# Side-chain swaps in a minibinder against neuronal cell adhesion molecule

The target was a fibronectin type-III domain of human neuronal cell adhesion molecule.

Target sequence: APSSLKIVNPTLDSLTLEWDPPSHPNGILTEYTLKYQPINSTHELGPLVDLKIPANKTRWTLKNLNFSTRYKFYFYAQTSAGSGSQITEEAVTTVDEA

Starting binder: SRERYRRRVIEFINALSPEEKAEFQRVYRAASEREKRRIARELLAIARQPTPSARRARRVILRDIRRVRRRLRREGLLSQ

Predicted starting complex, target first:
């Protein structure tokens, strides 16, 4: 599993995820899987998007997200031995100034 | 932390009517990177005021929508 997942540099329509690669991978890291979905004001989950991210990345920017919208992220590494443990996080699209 | 200003901007956007929010999203996605940065700075400036106002934020948003639409029409990227 990745050792961390942080949401950085939000904008009104984008979120940037940063992580550290697994410290002790079981097998050879082949890619990451990132899934995400919006959460509406009544806590209903919207459609799930499923992405593959190259193994050499430690950050990724999602673009064209909805404004002021909370997203739930599910993130895990893929190795030659299978999928690792999942990390979950949440973040909201908003302005980037802090 | 600056999290409170981010929260205030979230509130400003969500105080818009659904129609206004949808229009803002469409226009913002067509906006240039320079226009997007200006919009973000303006909303943060309002969020930092001693008495932040959703009404003032709405006025600024509507003005920014008009500005971007006018530029897009000048460049032939919008029919209206």
């Amino acid at each position: 599993a990745p050792s961390s997942l942080k949401i950085v540099n939000p904008t009104l329509d984008s979120l940037t995820l940063e992580w550290d690669p697994p410290s002790h991978p079981n097998g050879i890291l082949t890619e990451y899987t990132l899934k995400y979905q919006p959460i509406n004001s009544t806590h209903e989950l919207g459609p799930l998007v499923d992405l593959k991210i190259p193994a050499n990345k430690t950050r990724w920017t999602l673009k064209n997200l909805n404004f002021s919208t909370r997203y739930k992220f599910y993130f895990y590494a893929q190795t030659s031995a299978g999928s690792g443990s999942q990390i979950t996080e949440e973040a909201v699209t908003t302005v980037d100034e802090a | 932390s600056r999290e409170r200003y981010r929260r205030r901007v979230i509130e400003f956007i969500n105080a818009l009517s659904p129609e206004e929010k949808a229009e803002f999203q469409r226009v913002y996605r067509a906006a240039s990177e320079r226009e997007k940065r200006r919009i973000a700075r303006e909303l943060l400036a309002i969020a930092r005021q001693p008495t932040p106002s959703a009404r003032r934020a709405r006025r600024v948003i509507l003005r920014d929508i008009r500005r971007v639409r006018r530029r897009l029409r000048r460049e032939g990227l919008l029919s209206q």

All structures and binding effects described here were computed, not measured.

## R6M

The first candidate carried R6M in binder helix 1 and was expected to enhance affinity. Arginine had rested against target T94 and made a backbone hydrogen bond to it. Methionine kept both interactions and also reached target D96, which gained a salt bridge with binder R2. A flexible, uncharged chain may have suited this loop while leaving its acid available to R2. The candidate became the template, the design to beat and build on.

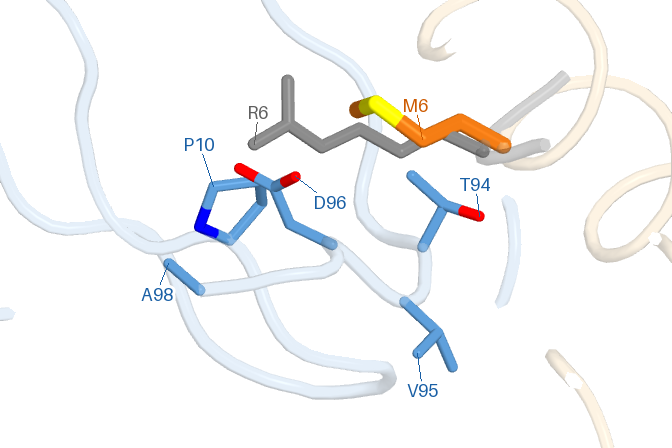
R6M near target T94, V95 and D96, with the old side chain gray, the new one orange and target residues blue. Only one of the repeated predictions is pictured each time, with dashes for its possible hydrogen bonds; a bond that most other predictions lack is treated as absent in the text.

## L44Y and D64E

Together, L44Y in helix 3 and D64E in helix 4 were expected to enhance affinity. Leucine had touched target V95 and E97, and the larger tyrosine covered D96 as well. Binder I10 also gained a backbone hydrogen bond to target S68. Binder position 64 made no lasting contact in either form, so tyrosine was the likelier contributor, though it was not tested alone. Both swaps entered the template.

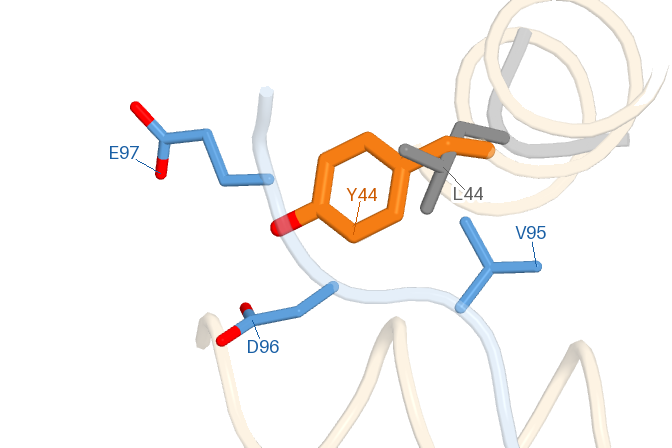
L44Y beside target V95, D96 and E97.

## F24I, Y28I and Y44R

Combining F24I and Y28I in helix 2 with Y44R was expected to reduce affinity sharply. Both helix 2 rings had lain against target L12 and F67, with Y28 also reaching target D13, but the isoleucines touched only F67. Arginine lost target D96, and the helix 1 backbone hydrogen bonds disappeared. A new salt bridge between binder K36 and target D13 apparently could not offset the lost aromatic surface.

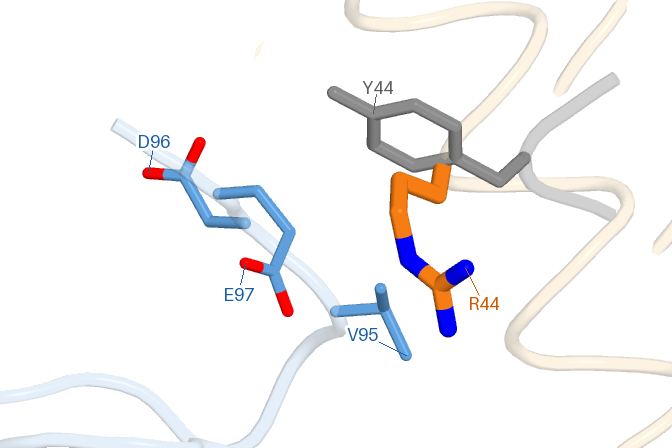
Y44R beside target V95, D96 and E97.

## M6W and Y28R

A large reduction in affinity was expected from M6W with Y28R. The candidate could not be placed reliably on the target, so its contacts were unknown. Tryptophan may have crowded target T94 and D96, or arginine may have sat poorly against the hydrophobic L12 and F67 of the target. The template stood.

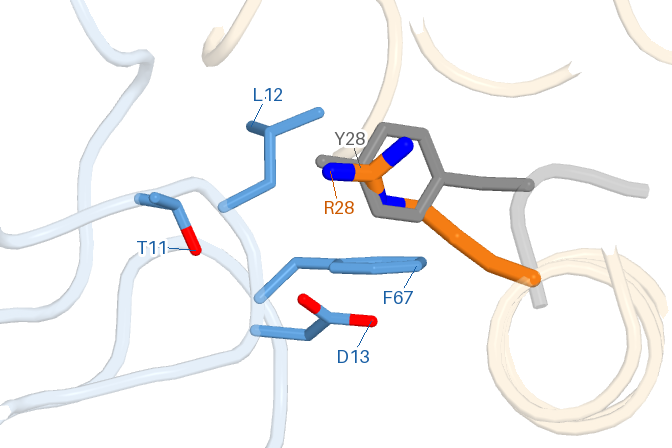
Y28R with target L12, D13 and F67.

## R8N, I10V and N14L

The helix 1 swaps R8N, I10V and N14L were jointly expected to enhance affinity. Valine gave up target T94 but kept target S68, V92 and the backbone hydrogen bond. Leucine settled against S68, which asparagine had only grazed, while position 8 stayed clear of the target. Closer packing around S68 was a plausible cause, although no single swap could be credited. All three joined the template.

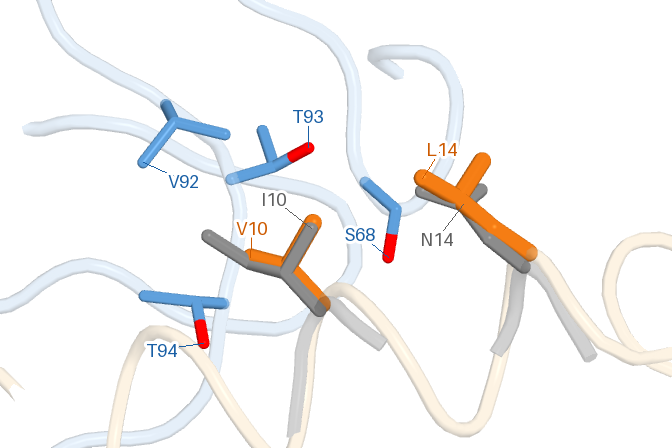
I10V and N14L near target S68, V92 and T94.

## Y28E

On its own, Y28E was expected to reduce affinity greatly. No dependable binding arrangement emerged. Glutamate removed the ring that had covered target L12 and F67, and would have brought a negative charge near target D13. Lost packing and repulsion could both have contributed, and Y28 was retained.

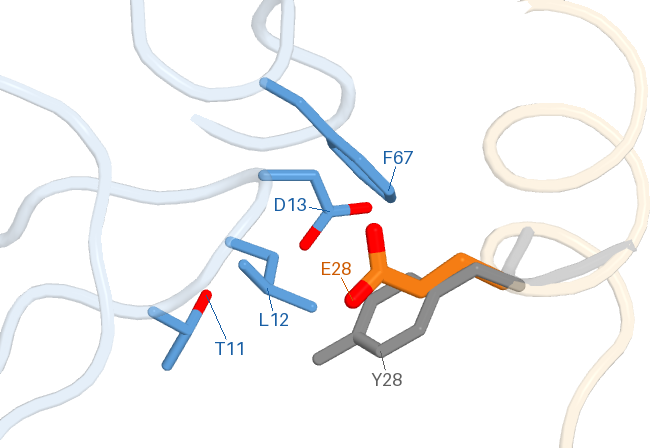
Y28E, laid onto the template's pose, with target L12, D13 and F67.

## F24Y, R29P and Y44W

The candidate bearing F24Y, R29P and Y44W was expected to reduce affinity severely. Its position on the target was uncertain. Proline could have distorted helix 2 where arginine had met target N64. Equally, the added hydroxyl at position 24 or the wider ring at 44 might not have fitted.

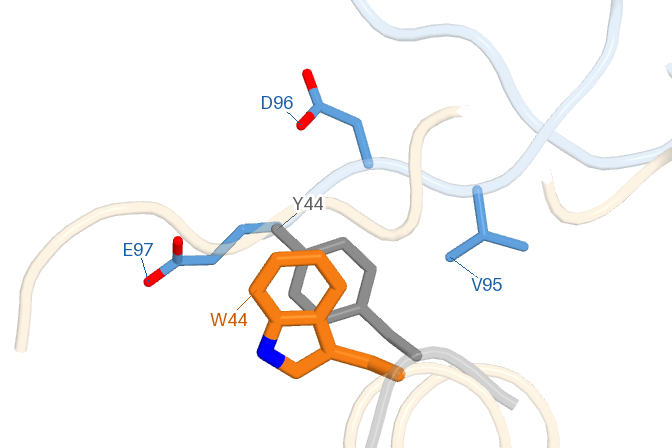
Y44W, laid onto the template's pose, with target V95, D96 and E97.

## R2P, L14R and Y28F

With R2P, L14R and Y28F, a steep reduction in affinity was expected. Again no trustworthy complex was obtained. Proline could not supply the salt bridge to target D96, arginine put a charge where leucine had met target S68, and phenylalanine lacked the tyrosine hydroxyl. Which change mattered most was unresolved.

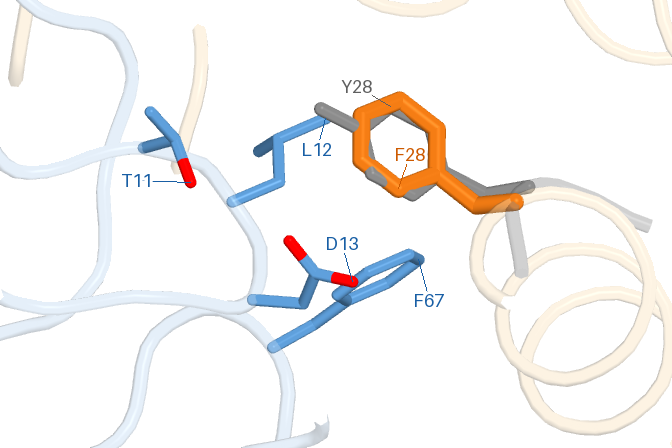
Y28F with target L12, D13 and F67.

## K21Y and F24L

Pairing K21Y with F24L in helix 2 was expected to reduce affinity substantially. Lysine had leaned on target F67 and hydrogen-bonded to its backbone. In a shifted pose, tyrosine instead touched target L45 and bonded to target N66 and T69, while leucine kept F67 but lost target L12. Binder R2 and M6 both parted from target D96, suggesting that the new contacts came at the expense of helix 1.

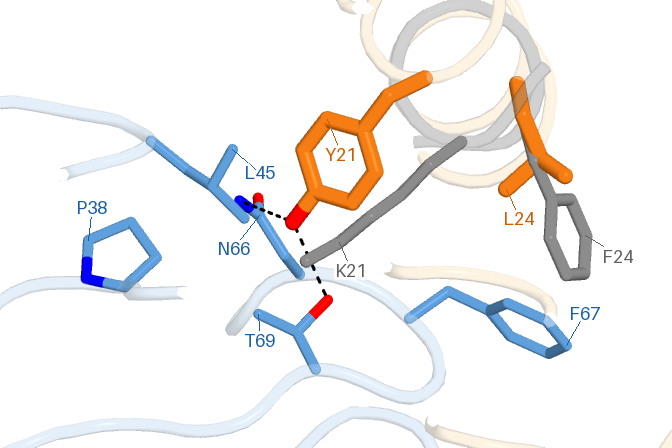
K21Y and F24L near target L45, N66, F67 and T69, with the old binder laid onto the new pose.

## M6I and Y28F

Affinity was expected to be much reduced by M6I with Y28F. Phenylalanine preserved tyrosine's contacts with target L12, D13 and F67. Isoleucine touched target V92 and T94 but lost D96 and the backbone hydrogen bond, and binder V10 lost its bond to target S68. Branching near the backbone may have unseated helix 1, though a role for the missing hydroxyl could not be excluded.

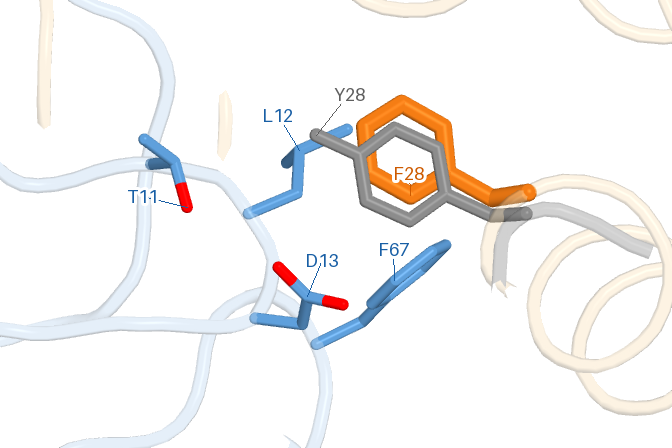
Y28F alongside target L12, D13 and F67.

## I46L

The helix 3 swap I46L was expected to leave affinity essentially unchanged. Neither side chain engaged the target consistently. Binder L43 came to rest on target L12, with no evident benefit, and the template kept I46.

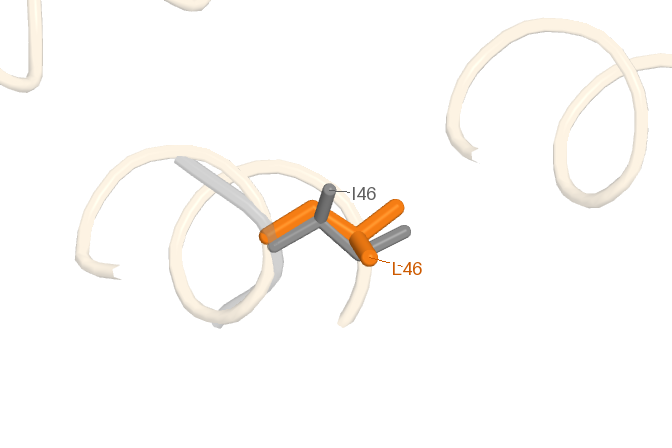
I46L, with no target residue close enough to be drawn.

## L14N and L43Q

Introducing L14N and L43Q was expected to reduce affinity. Asparagine traded leucine's packing on target S68 for a hydrogen bond to its backbone, while binder V10 lost its own bond to that serine. Glutamine gave up a faint contact with target L12. Hydrophobic side chains seemed preferable at one or both positions, so the leucines stayed.

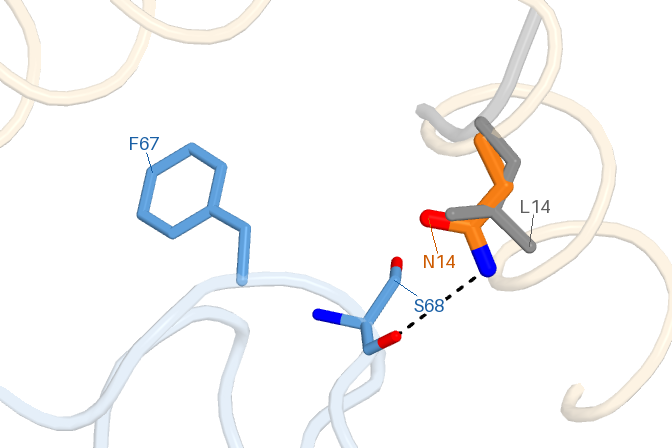
L14N next to target F67 and S68.

## M6V, F24L and Y44L

For M6V, F24L and Y44L together, the expected reduction in affinity was large. Each smaller side chain covered less: positions 6 and 44 lost target D96, and position 24 lost target L12. The helix 1 backbone hydrogen bonds also vanished. Binder R48 formed a salt bridge with target E97, but this seemingly did not make up for the thinner packing.

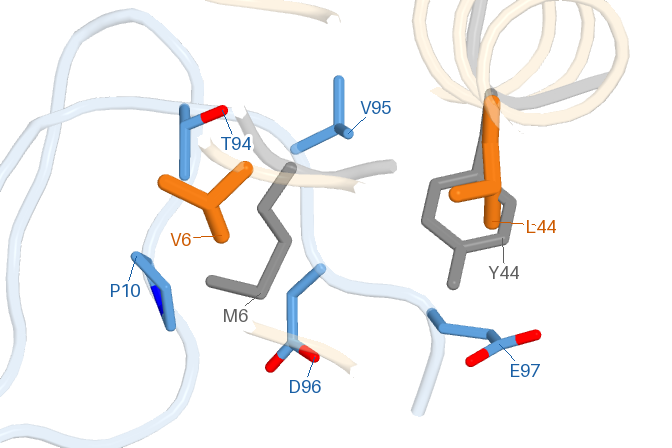
Y44L and M6V along target T94, V95, D96 and E97.

## Q25I and R29Y

The helix 2 pair Q25I and R29Y was expected to reduce affinity drastically. Isoleucine touched target N66 and F67 but could not reproduce glutamine's hydrogen bond to the F67 backbone. Tyrosine met F67, whereas arginine had met target N64. The binder shifted, and its M6 lost target D96 and the bond to T94. The polar residues may have helped hold the binder in register.

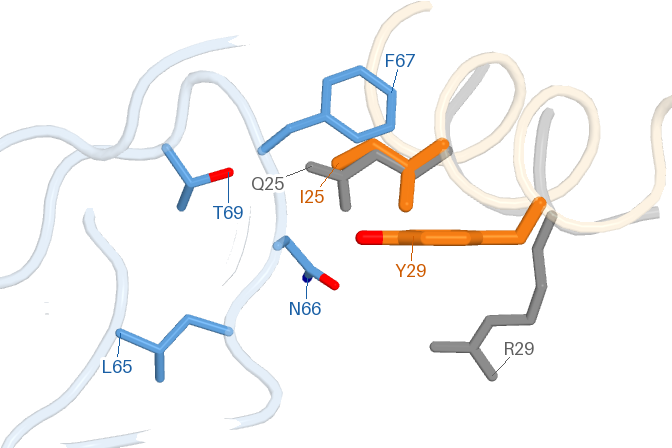
Q25I and R29Y near target N66 and F67, with the old binder laid onto the new pose.

## M6L, V10I and Y44L

Making M6L, V10I and Y44L at once was expected to reduce affinity considerably. The backbone hydrogen bonds survived, binder L6 reached target V95, and binder I10 regained target T94. However, neither new leucine touched target D96, and binder I13 and F24 slipped off target L12. Those losses probably outweighed the gains.

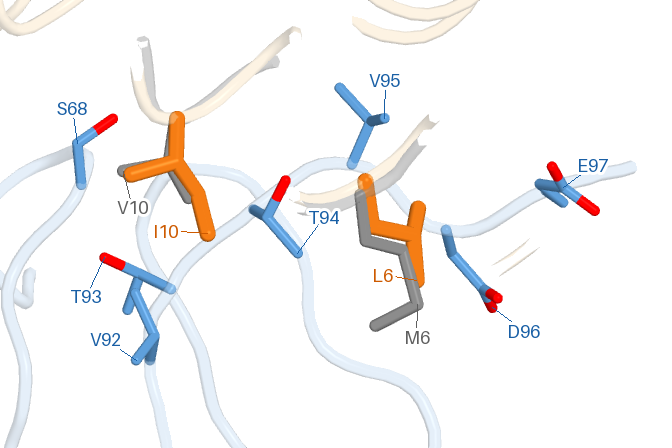
V10I and M6L near target S68, V92, T94 and V95.

## M6F, K21R and Y44F

A major reduction in affinity was expected for M6F, K21R and Y44F. Binder F6 kept methionine's contacts and added target V95. Arginine, despite sharing lysine's charge, lost both the packing and the hydrogen bond at target F67. Binder F44 no longer reached target D96, and binder V10 left target V92. Even conservative swaps appeared costly here, though their separate effects were unknown.

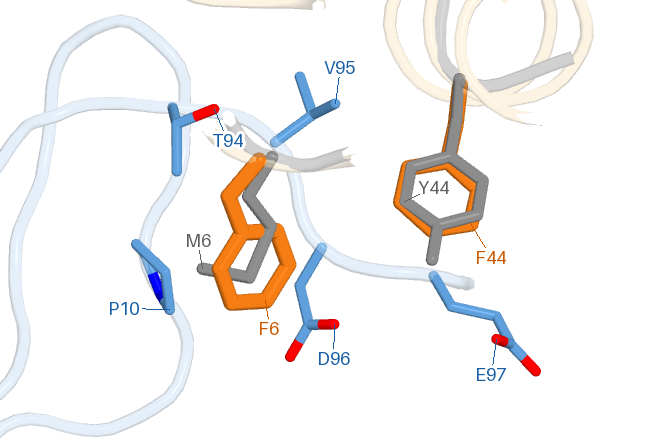
M6F and Y44F along target T94, V95, D96 and E97.

## The resulting design

The best design carried R6M, R8N, I10V, N14L, L44Y and D64E. It was expected to enhance affinity greatly over the starting binder, and its interface was predicted with confidence.

Final binder: SRERYMRNVVEFILALSPEEKAEFQRVYRAASEREKRRIARELYAIARQPTPSARRARRVILREIRRVRRRLRREGLLSQ

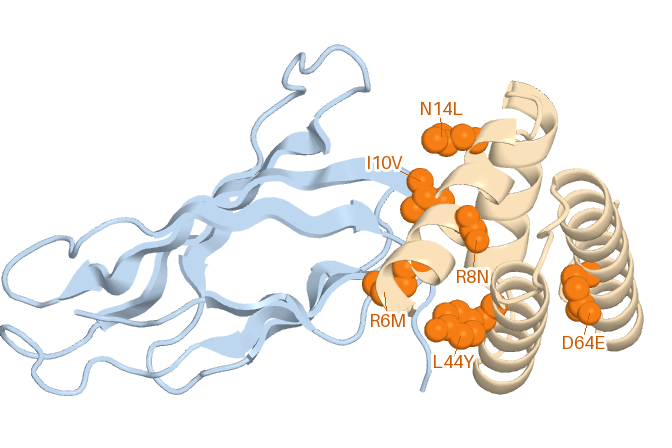
The final complex, with the target pale blue, the binder pale orange and side chains that differ from the start as orange spheres.

## What the target wants from a binder

Around target L12 and F67, the predictions favored aromatic cover from binder F24 and Y28, supported by I13. Binder K21 and Q25 supplied polar side chains that hydrogen-bonded to the F67 backbone. Near target S68 and V92, they favored the hydrophobic binder pair V10 and L14.

Along the target stretch from T94 to E97, they favored a flexible methionine at binder position 6, tyrosine at 44, small nonpolar V9 and A40 against V95, and R2 paired with D96. Binder positions 8, 46 and 64 made no lasting contact.

The predictions argued against an acid at position 28, aliphatic replacements for the aromatic rings, branched residues at 6, and changes that removed the hydrogen bonds to F67. Apart from Y28E, these cautions rested on combined swaps. New contacts were not favored when they came with the loss of established ones.